Interviewer: The target is the molybdopterin synthase sulfur carrier subunit: MTGPANNPRTGIGRQTPTSSSSHNLHSKAMATHSSNPVSQGTFTIHYFATASQFTTKNTECLPAPLPLAQLSPLLEERYPGIREKVLVSCGVSLDGEYVDVEEDAQTIIQAGSEVAIIPPVSSG

The starting minibinder is: PSAAMIRKIRNLLLIALRVNKEALGGRLSEAQVRGMFDEFLAEMTETDRVTVSEADRRRLERIVEAAA

Designer: Every structure and binding effect discussed here is computed, with none measured.

Interviewer: Tag the binder variant L12->V + A16->L + M44->R as better, worse or a tie. On helix 1, L12 grazes target S93, A116 and I118, and A16 grazes I118. On helix 2, M44 rests against target F48.

Designer: Predicted to be far worse, with no reliable bound pose. Putting a charge against an aromatic ring may be costly, but the two size changes could also contribute.

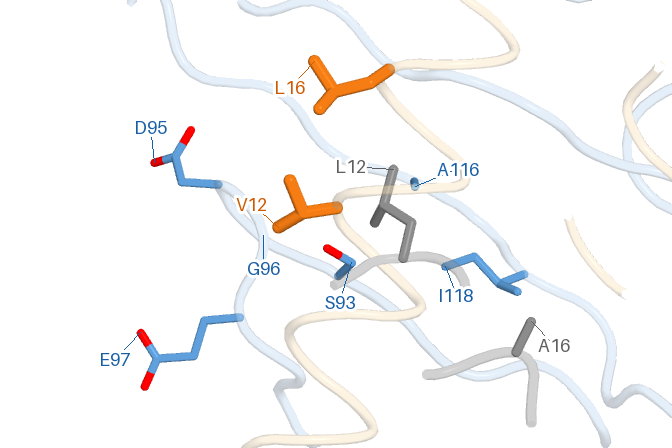
L12->V and A16->L near target S93, A116 and I118, with old side chains gray, new ones orange and target residues blue. Throughout, dashed lines are the polar contacts of just the one model drawn; the text counts only contacts that most of the models share.

Interviewer: Would you expect L17->F + A31->R + E46->R to help engagement? Only A31, on helix 2, reaches the target, brushing its G124.

Designer: No, the prediction is that it hinders engagement. F17 and R31 make no lasting contact, R46 skims target N58, and the binder shifts. Despite new contacts elsewhere, F40 leaves target I118, M44 leaves target F48, and E43 loses its hydrogen bond to target A49. Those losses may explain the decline.

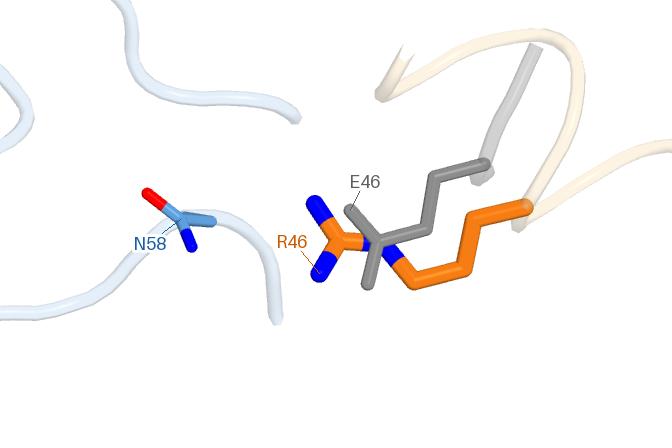
E46->R near target N58, with the old binder laid onto the new pose.

Interviewer: Is N20->Y likely to reinforce the interaction? N20, on helix 1, lies against target P120 and hydrogen-bonds to the backbone of target V121.

Designer: No, it is expected to undermine it severely, and no clear pose emerges. Tyrosine is probably too long to reproduce the small amide's backbone bond.

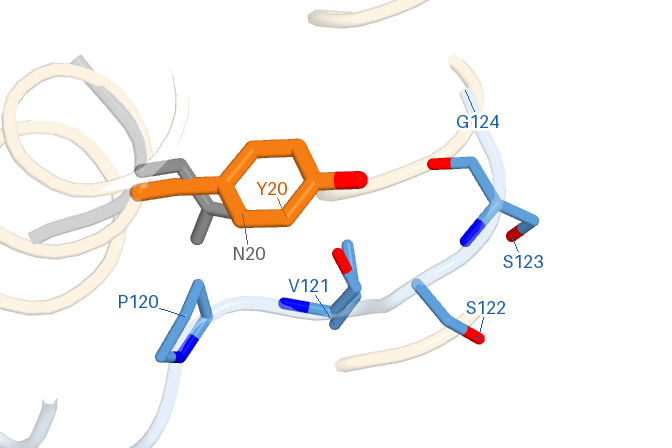
N20->Y near target P120, V121 and S122, with the variant laid onto the earlier pose.

Interviewer: Does V19->Y compromise binding? This helix 1 valine nestles against target I118, P119 and P120.

Designer: Yes, predicted binding suffers greatly, and the placement becomes uncertain. A compact hydrophobic side chain seems to suit this proline-rich patch, where a large ring may not fit.

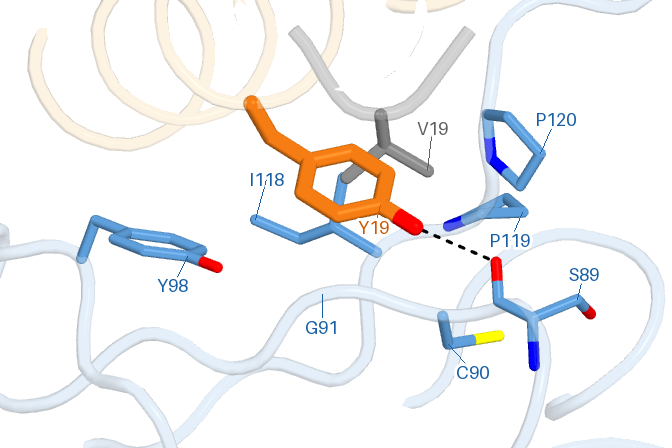
V19->Y beside target I118, P119 and P120.

Interviewer: Better, worse or a tie for L24->N? This helix 1 leucine has no consistent target contact.

Designer: Better, as modelled, so it replaces the start as our reference, the design that further mutations build on. N24 makes no consistent contact either. Binder N11 gains a hydrogen bond to the backbone of target G96, while T47 leaves target N58, so the benefit may be indirect.

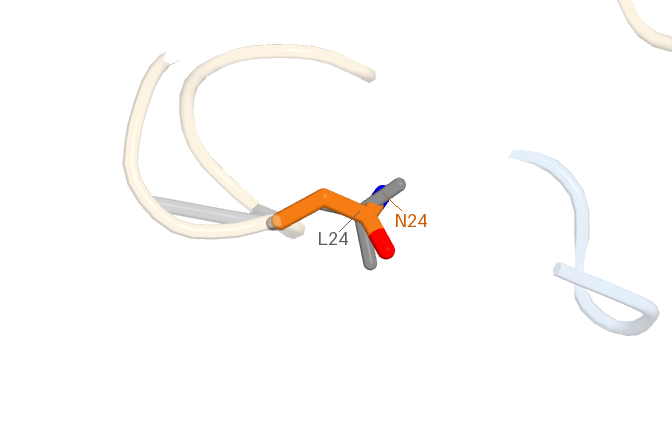
L24->N, with no target residue close enough to draw.

Interviewer: Should I15->D + R18->A + V19->Q help the binder engage? Along helix 1, I15 meets target S93, Y98 and I118, R18 leans on target Y98, and V19 meets target P119 and P120.

Designer: No, it is predicted to hinder engagement badly, leaving no convincing pose. Burying polar groups in place of hydrophobic ones is probably expensive, and alanine lacks arginine's reach, though these effects cannot be separated here.

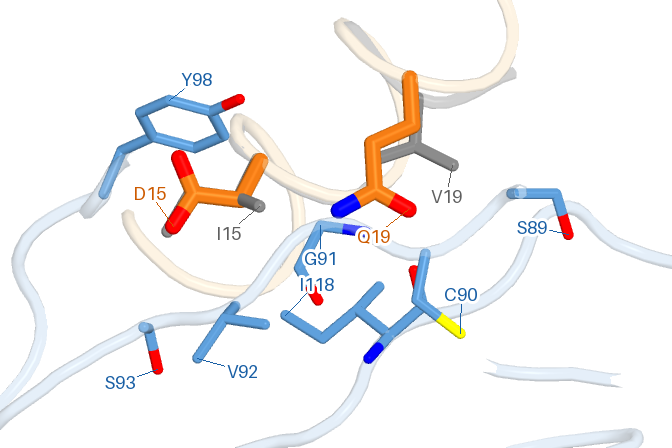
I15->D and V19->Q near target S93, Y98 and I118, with the variant laid onto the earlier pose.

Interviewer: With N24 in place, is N20->Y likely to strengthen the interaction? N20 still touches target P120 and bonds to the V121 backbone.

Designer: No, the modelled interaction is much weaker. This time there is a pose: Y20 lies against target P120 and V121 without the hydrogen bond. I15 gains target E97, but N11 loses its bond to target G96 and V19 loses target P119. The ring's bulk appears to disturb neighbouring contacts.

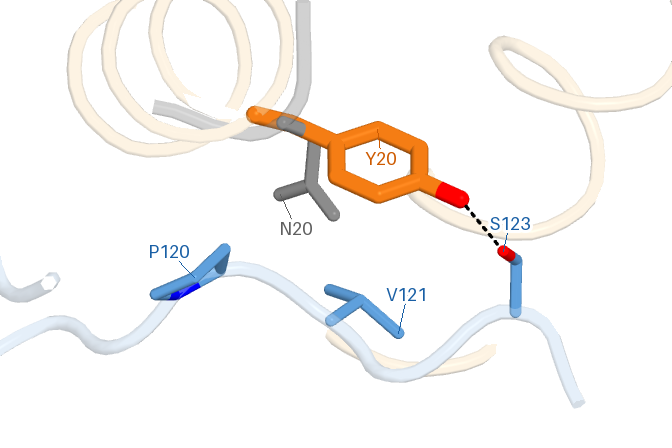
N20->Y beside target P120, V121 and S123.

Interviewer: Does R18->I + E43->D + T47->D compromise binding relative to the reference? R18 contacts target Y98. On helix 2, E43 lies against target F48 and bonds to the A49 backbone, while T47 touches target H46.

Designer: Yes, heavily in the prediction, with no dependable pose. Aspartate keeps glutamate's charge but is one carbon shorter, so it may fall short of that backbone. The other mutations could matter as much.

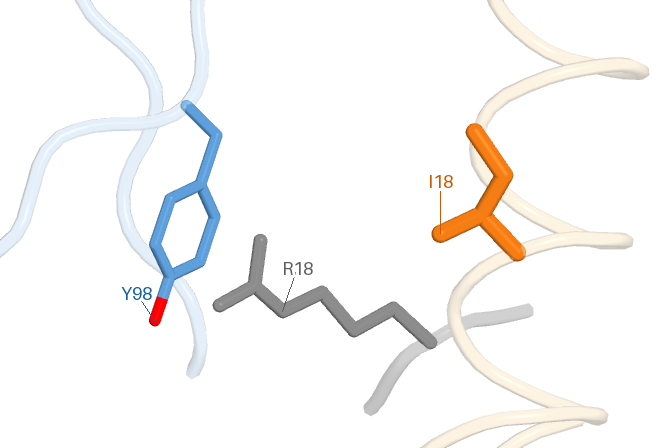
R18->I near target Y98, with the variant laid onto the earlier pose.

Interviewer: How would you tag N20->F + R58->Q + I63->A? N20 holds target P120 and V121, while R58 and I63, on helix 3, have no regular target contact.

Designer: Far worse by computation, and the binder finds no settled position. Phenylalanine echoes tyrosine's bulk and has no hydrogen-bonding group. Trimming I63 might also loosen the binder's own fold.

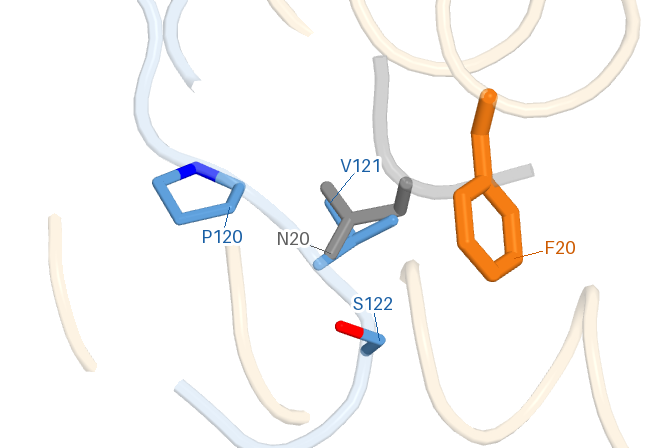
N20->F beside target P120, V121 and S122.

Interviewer: Would you expect R18->M + V19->Y + E43->W to help? The old residues touch target Y98, target P119 and P120, and target F48 and A49, respectively.

Designer: No, predicted engagement falls sharply, without a trustworthy pose. V19->Y is already damaging alone in the starting design, so it may be enough to explain this.

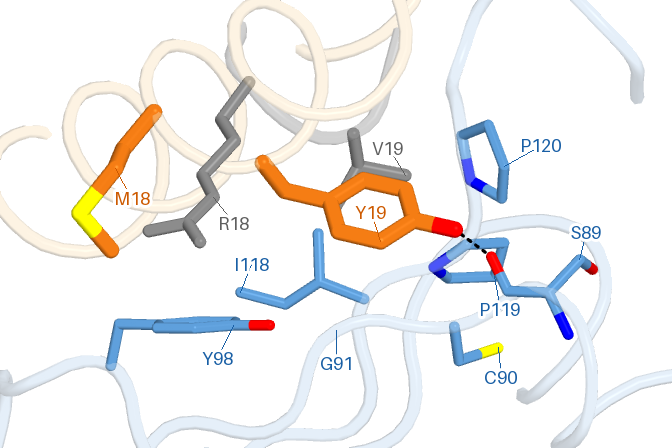
V19->Y and R18->M near target Y98, I118, P119 and P120.

Interviewer: Is the interaction likely to be reinforced by R18->L + V19->F + E46->Q? R18 and V19 cover target Y98, P119 and P120, while E46 has no stable target partner.

Designer: No, it is modelled as greatly undermined, with the pose unresolved. Another ring at binder position 19 fits the idea of limited room, although replacing R18 may add to the cost.

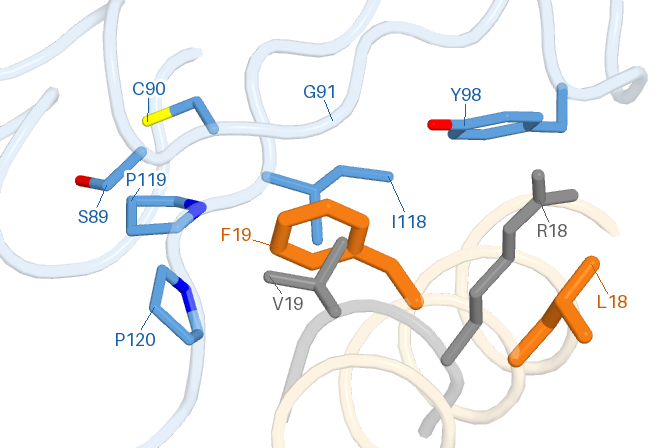
V19->F and R18->L near target Y98, I118, P119 and P120.

Interviewer: Does R18->V alone compromise binding? The arginine rests on target Y98.

Designer: Yes, the predicted loss is large. V18 no longer keeps contact with the target. Arginine's long chain and flat charged end can lie along a tyrosine ring, which valine is probably too short to reach.

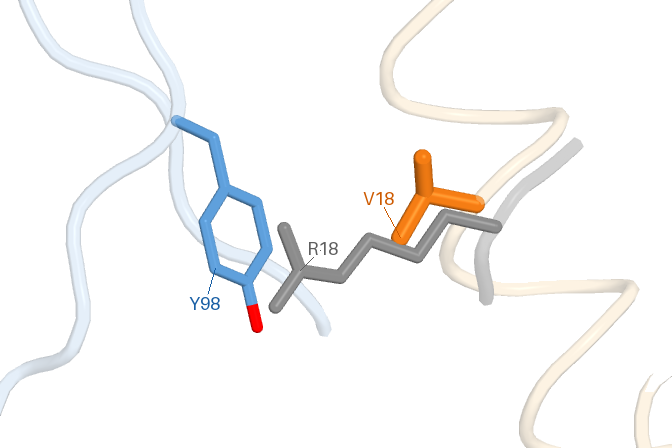
R18->V beside target Y98.

Interviewer: Better, worse or a tie for I15->Y? The isoleucine sits among target S93, Y98 and I118.

Designer: Far worse in the prediction, with no well-defined pose. Together with the variant containing D15, this suggests the site needs a hydrophobic side chain of moderate size.

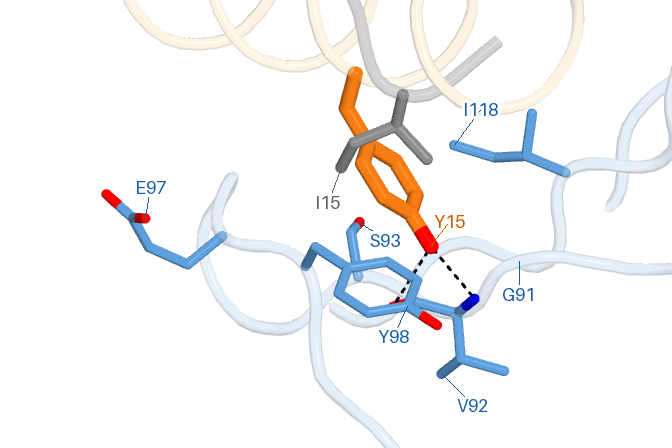
I15->Y among target S93, Y98 and I118.

Interviewer: Would T45->Q help the binder engage? T45, on helix 2, has no persistent target contact.

Designer: Yes, it is expected to help, and it joins the reference. Q45 also stays off the target, so the contacts do not explain the gain. Glutamine generally suits helices better than threonine, which may be relevant.

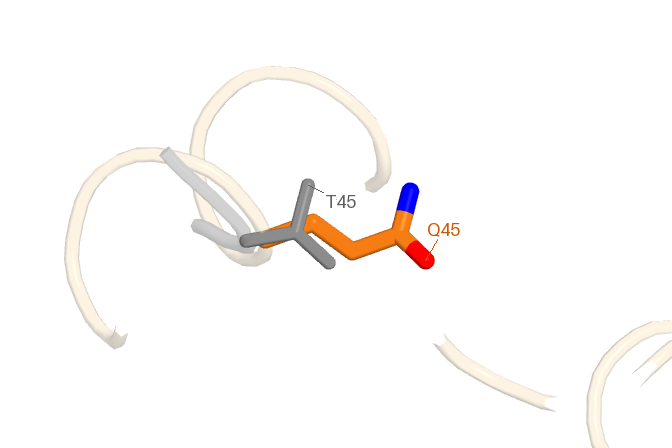
T45->Q, with no target residue near enough to show.

Interviewer: Is N20->A + E39->A + D56->E likely to reinforce the interaction? N20 touches target P120 and bonds to the V121 backbone, E39 on helix 2 leans on target V121, and D56 on helix 3 lacks a regular target contact.

Designer: Yes, it is predicted to, and all three are carried forward. A20 only brushes target P120, A39 only brushes target V121, and E56 stays clear, so the contacts leave the gain unexplained. All three mutations favor helix formation, which might offset the lost bond. Position 20 apparently tolerates a small residue, at least in this combination.

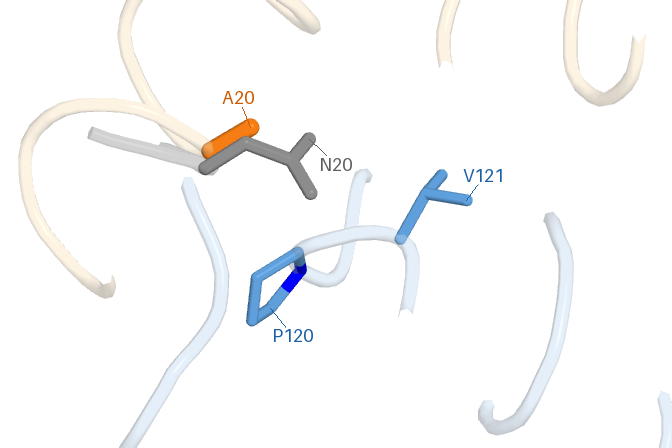
N20->A beside target P120 and V121.

Interviewer: Does F40->V compromise binding relative to that reference? This helix 2 ring spans target F48, I118 and V121.

Designer: Yes, computed binding drops steeply. V40 keeps only a glancing contact with target V121. L12 picks up target F48, but V19 loses target P119. Valine is probably too small to bridge these hydrophobic residues.

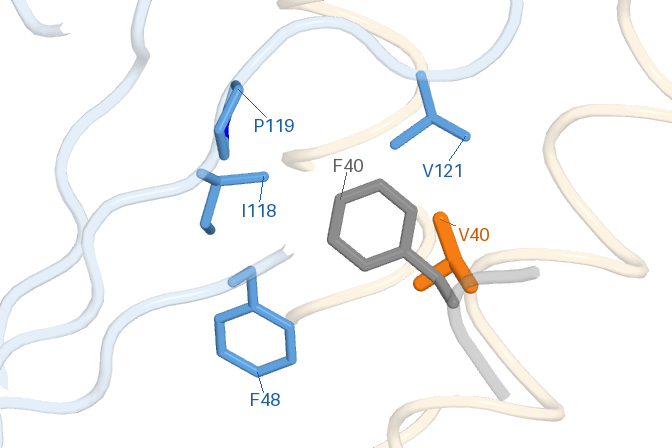
F40->V among target F48, I118, P119 and V121.

Interviewer: Which tag fits E43->K? The glutamate lies along target F48 and hydrogen-bonds to the backbone of target A49.

Designer: Worse, by a wide predicted margin. K43 still touches target F48, but bonds to target N58 instead of A49. Glutamate can accept a hydrogen bond from a backbone NH, whereas charged lysine only donates, which may be the crucial difference.

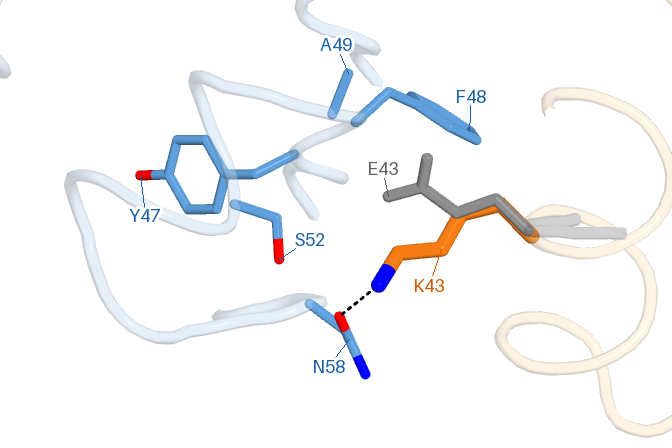
E43->K near target F48, A49 and N58.

Interviewer: Would you expect A20->N + A39->H + D48->F to help? The alanines lightly touch target P120 and V121, respectively, and binder D48, on helix 2, has no lasting target contact.

Designer: Yes, it is predicted to help, and it becomes the reference. N20 rests on target P120 and hydrogen-bonds to the backbones of target V121 and S122, as well as the S122 side chain. H39 meets target V121, and binder F48 lies against target H46. Elsewhere, L12, I15 and F40 gain target I118, G91 and A49, respectively, while V19 loses target P119. Both hydrogen bonding and added packing plausibly contribute, but no single mutation can take the credit.

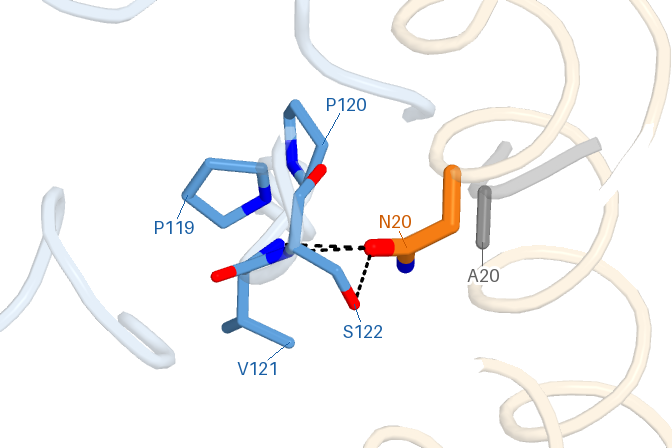
A20->N beside target P120, V121 and S122.

Interviewer: Which design is best overall?

Designer: That one, which has a confidently modelled interface and is predicted to be far better than the start. It carries L24->N + E39->H + T45->Q + D48->F + D56->E, giving: PSAAMIRKIRNLLLIALRVNKEANGGRLSEAQVRGMFDHFLAEMQETFRVTVSEAERRRLERIVEAAA

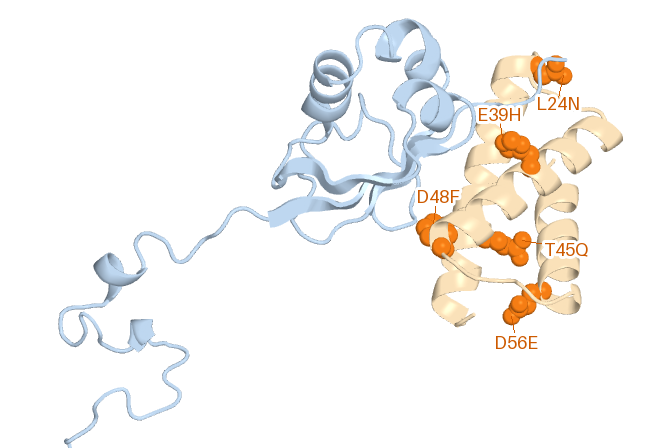
The final complex, with the target pale blue, the binder pale orange and side chains that differ from the start as orange spheres.

Interviewer: What does this target want from a binder?

Designer: The predictions favor two helices covering the hydrophobic surface around target F48, Y98, I118, P120 and V121. On helix 1, they favor moderately sized I15, compact V19 and long R18 reaching target Y98. Position 20 should stay small, with asparagine offering hydrogen bonds to the target's backbone.

On helix 2, they favor a large ring at F40 and a hydrogen-bond acceptor with the reach of E43. Binder H39, M44 and F48 add packing, though their evidence comes only from combined mutations. N24 and Q45 each help, apparently indirectly.

The changes they disfavor are aromatic rings at binder positions 15, 19 and 20, short side chains at 18 and 40, lysine at 43, and probably polar groups in place of I15 and V19.